# Side-chain replacements in a minibinder for PyrR

The target is the bacterial bifunctional protein PyrR: MKPIMTAKQVGKAFDGLYQAVVSHLPEDRRIAVVGVRTRGEVLARRFVDRLAKDAPDLSVDFGILDITFYRDDLSRRRGVPMVRATEIDFDLDDAWVLLIDDVIETGRSVRAALDALHDFGRPKFVRLAVLIDRGGRELPIAADFVGKKQKAPHGERIQLKLKETDGQESAYLVQPGE

The starting design is a 74-residue minibinder: SVDEEAEAIAEKLAEFVFKNMKAEDVEIEVEEKEPGVRYYYKWTFKSDGEDFTLRVRLRFRNGKVRPYYIELIQ

A model of the two together, with the target as the first chain:
Amino acid sequence: MKPIMTAKQVGKAFDGLYQAVVSHLPEDRRIAVVGVRTRGEVLARRFVDRLAKDAPDLSVDFGILDITFYRDDLSRRRGVPMVRATEIDFDLDDAWVLLIDDVIETGRSVRAALDALHDFGRPKFVRLAVLIDRGGRELPIAADFVGKKQKAPHGERIQLKLKETDGQESAYLVQPGE
Amino acid sequence: SVDEEAEAIAEKLAEFVFKNMKAEDVEIEVEEKEPGVRYYYKWTFKSDGEDFTLRVRLRFRNGKVRPYYIELIQ
């Protein structure tokens, strides 16, 4: 409905997020980047692609995580049926894992992501990166890295749009049901 | 055995999905590929009158059996 971030502002938020994470990468441990589907996967691919360019000697595993079965609001979801998949084809045990999602509000999707990840292994560390922290936490969960803090009015949600999935690069405030 | 461990993990994951989706008419197909190495499982089921396919793929690696791929298709 109402635009709140232009493509330039989305890019600036991602650049800041990328720089913050890169300055905290471990030197003595396997690194994995896991994106929460759908837009977290896009952000995670962008991250890994850029990291491969900036640090070509660094070995980084990439995974995608679907949290559909771990959500507590599964029956409220609507949409056409489609493939939902998790793919973590590397050893997750004892890894330093960067979990990437697009927007954090209540923390419930992050709790679901952590539950889902546990079925695939036992990382030593999990660090959370989100492009947007909009506030509204209902759980004691915080991101370790935030691209942009952007408060949203109660009852509205932030919809991130990315070129790969949506054909445009932006963020909007959206009323329920839009 | 490794085979039995893989089966137990796959069944646990599938049961979790079936409970959350109130699955009916569940049929299982074991798409095993390399015993002791890789295990592929497939289920078909109905949820709210619609057909779904669940696949779970597991691998034995570093002395452990772990899933590495889960897929739900409608």

The site spans the target's loops and strand from Phe69 to Asp93, along with Asp119 to Arg122 at the end of a helix. The binder's fourth strand pairs with target Arg84, Thr86 and Ile88 through backbone hydrogen bonds. Its first helix lies against target Phe69, Tyr70 and Asp119, while basic side chains reach target Asp89 and Asp93.

Every structure and effect described here is computed, with no input from binding measurements. Each candidate is compared with the parent, the best design up to that point.

## The helix facing target Phe69 and Tyr70

Phe16Thr is predicted to be harmless, with no gain either. In the binder's first helix, phenylalanine rests against target Phe69 and Tyr70, whereas the short threonine only grazes Phe69. The aromatic packing apparently contributes little, and the starting design remains the parent.

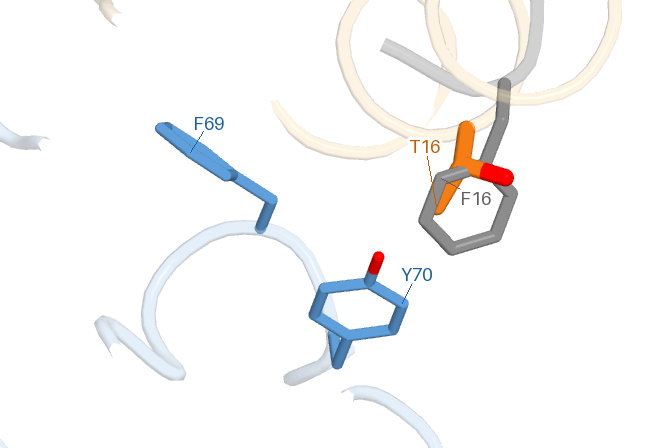
Phe16Thr beside target Phe69 and Tyr70, with the old side chain in gray, the new one in orange and target residues in blue. Dashes in these pictures mark polar contacts in a single prediction; the discussion ignores those that don't recur across predictions.

Phe16Arg is favored by the calculation and becomes the parent. Arginine lies against the same target rings, Phe69 and Tyr70, and its positive charge may suit both aromatic faces and the nearby target Asp119. Elsewhere, binder Asp48 gains a salt bridge to target Arg76, and binder Phe52 and Gln74 engage target Met82, although binder Arg61 loses its bridge to target Asp89. The benefit may therefore be partly indirect.

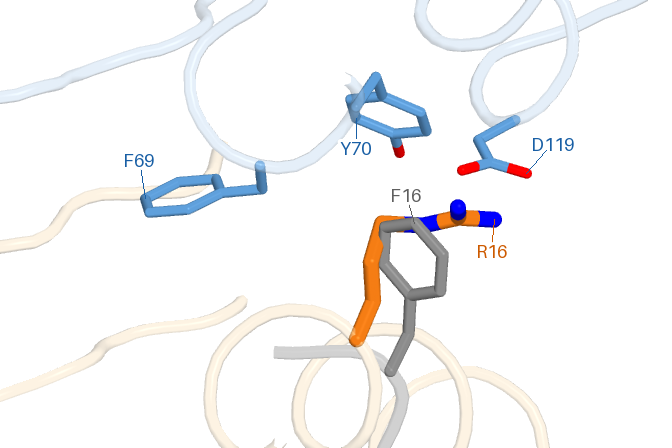
Phe16Arg with target Phe69, Tyr70 and Asp119.

## The binder's sheet and the adjoining helix

Phe52Leu makes no appreciable difference to the prediction and is not kept. On the third strand, phenylalanine covers target Arg76 and Met82, while leucine makes no lasting contact. Binder Gln74 also loses its hydrogen bond to the target Met82 backbone. Since these losses are tolerated, this patch seems to be a secondary part of the interface.

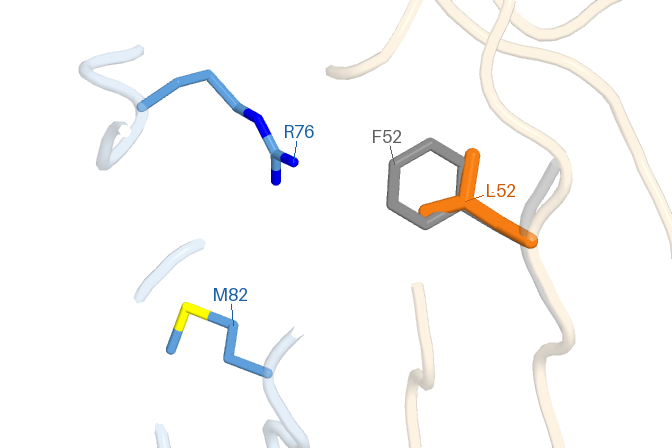
Phe52Leu with target Arg76 and Met82.

Val17Ile/Arg66Thr is predicted to destabilize the complex, so the parent stands. In the helix, isoleucine meets target Phe69 as valine does, though binder Arg16 loses contact with that ring. On the fourth strand, threonine gives up arginine's salt bridge to target Asp93 and its contact with Gly121, and only brushes Phe120. Losing the bridge plausibly costs more than is gained by removing a positive charge near target Arg122, but either replacement could be responsible.

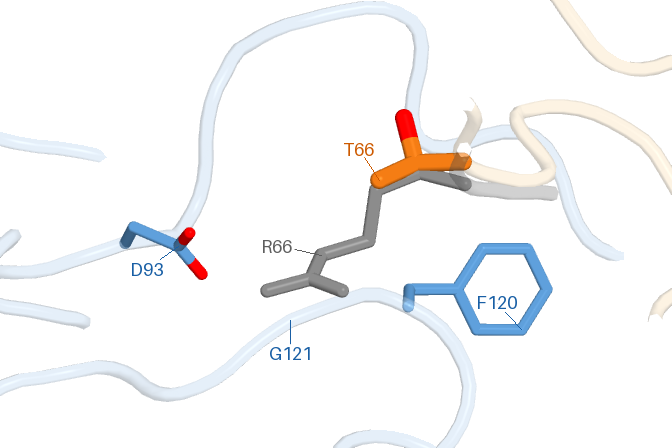
Arg66Thr with target Asp93, Phe120 and Gly121.

The calculation is indifferent to Glu71Gln, which is set aside. At this fourth-strand position, both side chains sit at the fringe of target Arg84 and Ala85. Removing the negative charge creates no new interaction, which fits the unchanged outcome.

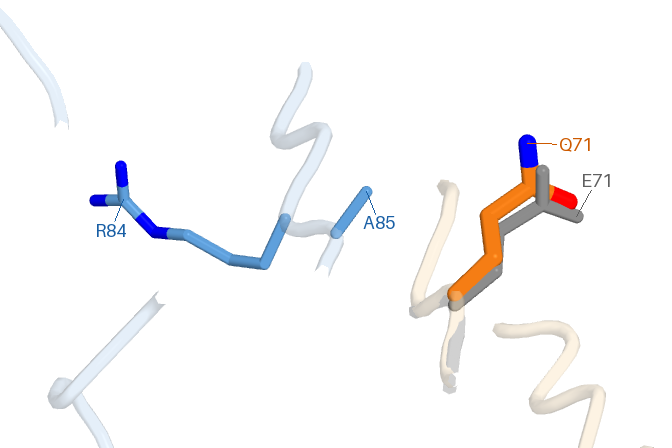
Glu71Gln with target Arg84 and Ala85.

Met21Phe/Tyr68Phe is predicted to be neutral and is not carried forward. In the helix, Phe21 extends methionine's contact with target Met82 to include Phe69 and Arg76, yet the wider coverage brings no net benefit. On the fourth strand, Phe68 preserves the backbone pairing with target Ile88 and the contact with Asp89, suggesting that neither needs the tyrosine hydroxyl.

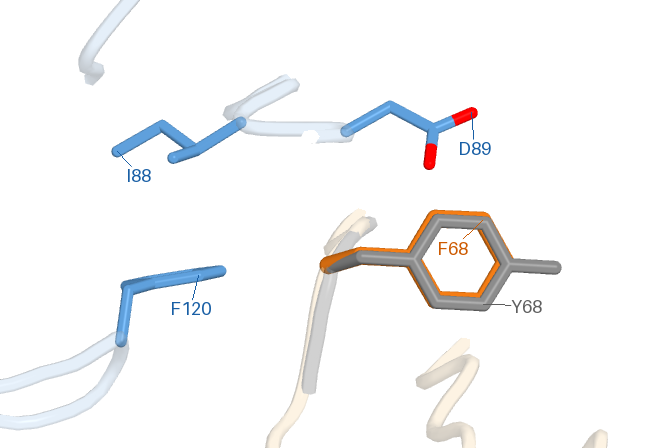
Tyr68Phe with target Ile88, Asp89 and Phe120.

## Helix positions near target Phe69 and Asp119

Arg16Thr/Val17Ile is disfavored by the calculation and is dropped. Threonine loses arginine's hold on target Phe69 and Tyr70, while Ile17 still meets Phe69. Threonine merely matches phenylalanine in the starting design, so giving up arginine is a reasonable explanation. However, Val17Ile also appears in the earlier disfavored pair, and its own effect is not isolated.

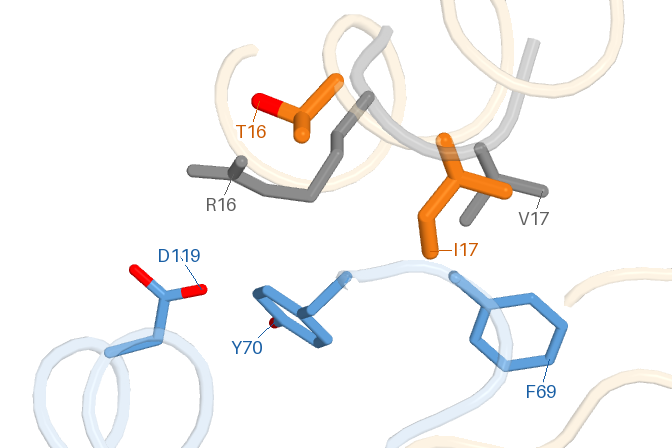
Arg16Thr/Val17Ile with target Phe69, Tyr70 and Asp119.

Arg16Lys leaves predicted stability about level, and the parent keeps its arginine. Lysine trades the packing against target Phe69 and Tyr70 for a salt bridge to target Asp119, and binder Arg61 regains its bridge to target Asp89. The two long, basic residues fare alike with different partners, which suggests that reach and positive charge matter more here than a particular contact.

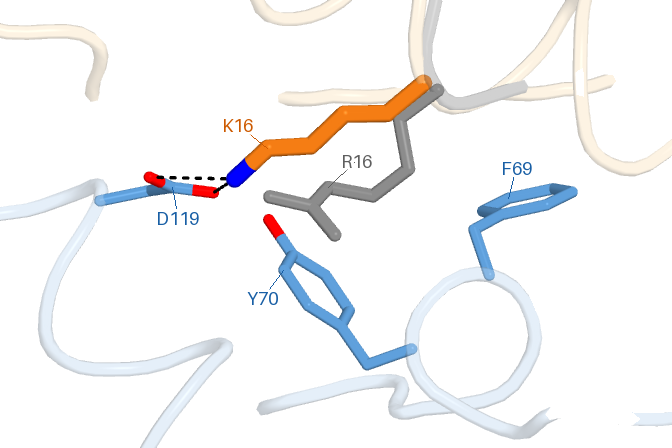
Arg16Lys with target Phe69, Tyr70 and Asp119.

## The paired strand and the target's arginine loop

Tyr68Ser/Glu71Lys is predicted to stabilize the complex, and both replacements enter the parent. Serine retains the backbone pairing with target Ile88 and the contact with Asp89, while lysine settles against target Ala85. Binder Arg57 gains a salt bridge to target Asp89, binder Arg59 presses against that aspartate, and binder Asp48 gains a bridge to target Arg78.

Removing the bulky ring may give the binder's arginines better access to target Asp89, and lysine may complement the generally acidic stretch that follows target Ala85. Neither replacement is tested alone, so the credit belongs to the pair.

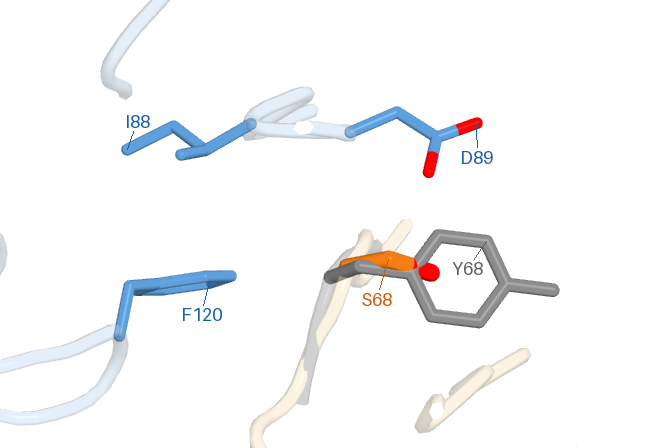
Tyr68Ser with target Ile88, Asp89 and Phe120.

With Glu50Asp/Tyr69Arg, the calculation shows no real change, and neither is retained. On the third strand, Asp50 exchanges glutamate's hydrogen bond to the target Gly79 backbone for salt bridges to target Arg76 and Arg78. On the fourth, Arg69 keeps tyrosine's contact with target Glu87 and adds a salt bridge to it. The charges are well matched, but such pairs may gain little over interacting with water.

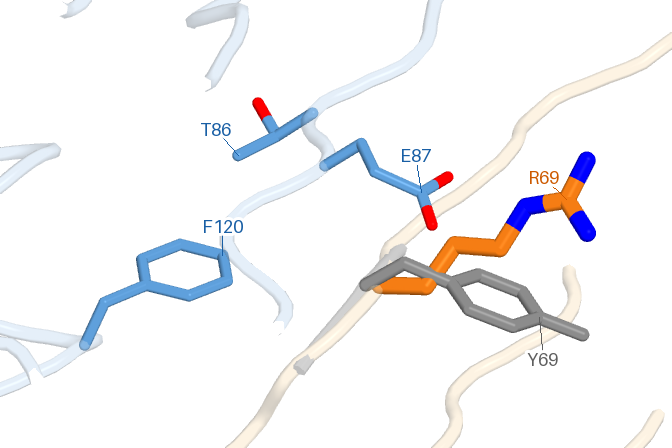
Tyr69Arg with target Thr86, Glu87 and Phe120.

Asp48Glu/Phe52Tyr is predicted to be harmless but offers no advantage, so the parent is unchanged. Glu48, in a binder loop, loses aspartate's salt bridges to target Arg76 and Arg78. Tyr52 loses phenylalanine's contacts with target Arg76 and Met82, and binder Gln74 releases target Pro81 and Met82. As with Phe52Leu, this edge of the interface appears able to loosen at little cost.

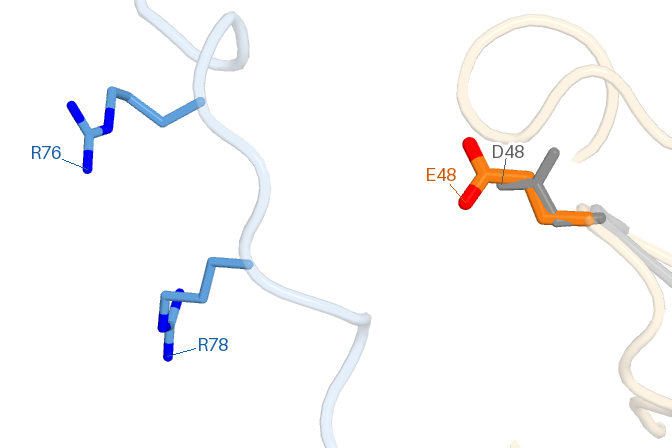
Asp48Glu with target Arg76 and Arg78.

## Along the helix and the strands

Glu11Lys has essentially no predicted effect and is left out. Neither side chain at this helix position makes a persistent contact with the target, so the charge reversal probably lies too far from the interface to matter.

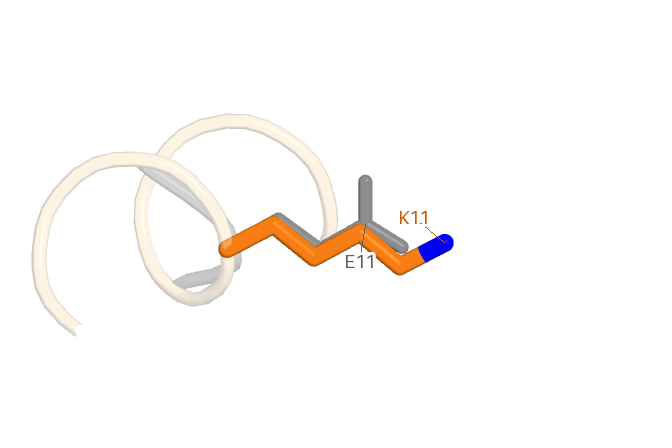
Glu11Lys, with no target residue close enough to be drawn.

For Ile73Leu the prediction is also level, and isoleucine stays. Near the end of the fourth strand, isoleucine skims target Met82, whereas leucine lies against target Val83. Moving a similarly sized hydrophobic group between neighboring partners seems to be an even exchange.

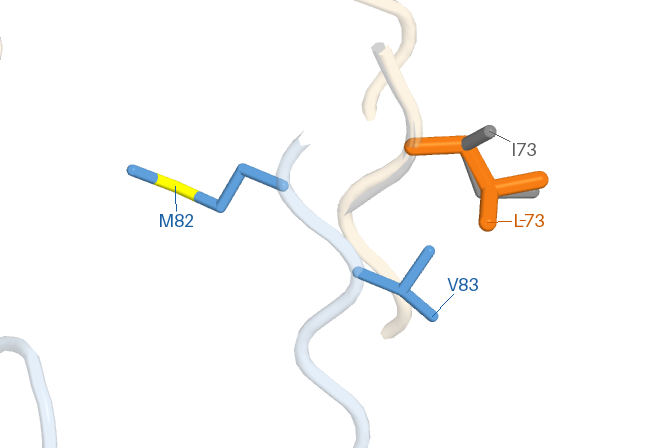
Ile73Leu with target Met82 and Val83.

Lys12Tyr is neither favored nor disfavored by the calculation and is not adopted. From the helix, lysine makes only a glancing contact with target Asp119, while tyrosine rests against it and forms a hydrogen bond. The closer fit may be offset by the loss of a positive charge near that acid.

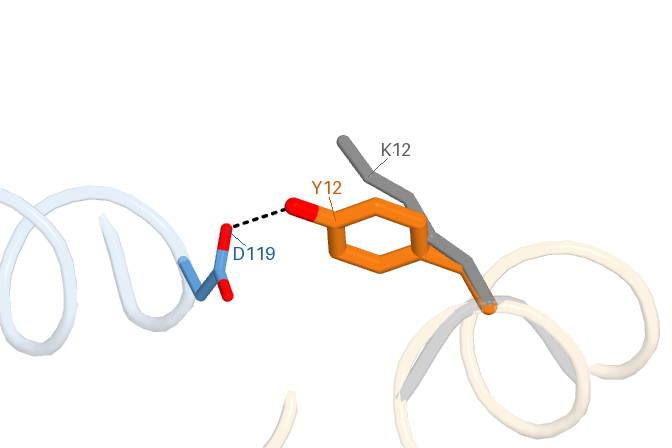
Lys12Tyr with target Asp119.

Arg16Val is predicted to be harmful, and the parent stands. Valine still meets target Tyr70 but loses Phe69. Binder Asn20 and Met21 also lose contact with target Phe69, although binder Ile70 gains it. This single replacement supports the inference that position 16 benefits from a long, basic side chain. Valine is short and uncharged, and its branching also suits a helix less well.

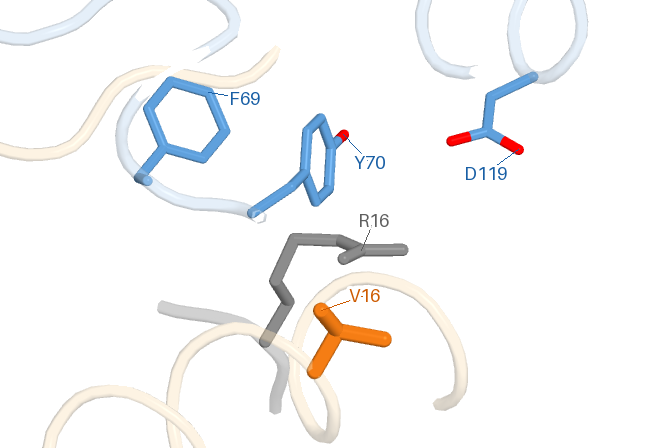
Arg16Val with target Phe69, Tyr70 and Asp119.

Glu50Asp/Arg57Lys comes out about even in the calculation and is not kept. Both positions lie on the third strand. Asp50 loses the hydrogen bond to the target Gly79 backbone and this time only approaches target Arg76 and Arg78. Lys57 loses arginine's salt bridge to target Asp89, perhaps tolerably because binder Arg59 and Arg61 also serve that aspartate.

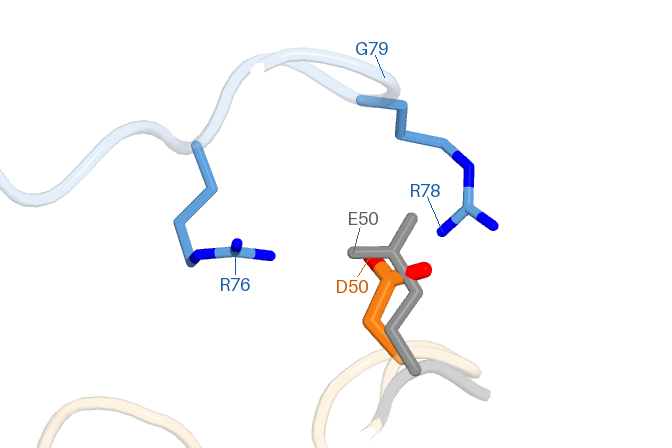
Glu50Asp with target Arg76, Arg78 and Gly79.

## The resulting complex

The best design overall carries Phe16Arg/Tyr68Ser/Glu71Lys: SVDEEAEAIAEKLAERVFKNMKAEDVEIEVEEKEPGVRYYYKWTFKSDGEDFTLRVRLRFRNGKVRPSYIKLIQ

The calculation favors it over the starting design by a large margin and models its interface with confidence.

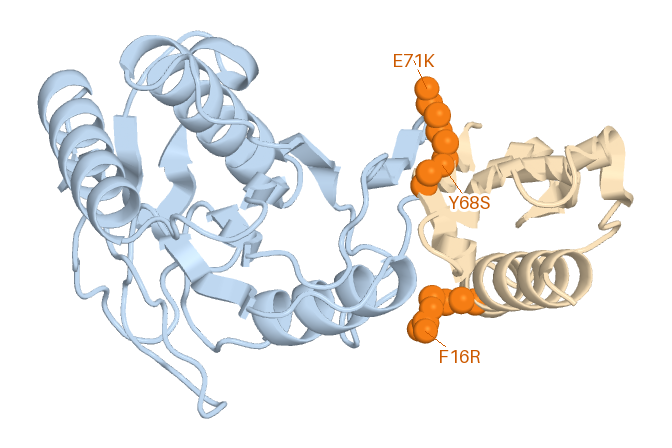
The whole final complex, with the target in pale blue, the binder in pale orange and side chains that differ from the start as orange spheres.

## What the predictions favor against PyrR

The modelled interface is built on strand pairing, with binder positions 68, 70, 72 and 74 bonding to the backbone of target Ile88, Thr86, Arg84 and Met82. Along this strand, the predictions favor a small serine at 68 together with lysine at 71. Target Phe69 is enclosed by binder Arg16, Val17, Asn20, Met21 and Leu72. Position 16 does best with a long, positive side chain, either arginine or lysine.

The target's acidic loop is matched by basic residues, with binder Arg57, Arg59 and Arg61 at target Asp89, and binder Lys64 and Arg66 at target Asp93. The bridge from Arg57 appears dispensable. Binder positions 48, 50 and 52, facing the target's arginine loop, tolerate the replacements tried, as do 11, 12, 69 and 73, and added contacts there bring no predicted gain.

The predictions argue against a short, branched residue in place of binder Arg16. Val17Ile and Arg66Thr also call for caution, since each appears only in disfavored combinations, though neither is shown to be harmful alone.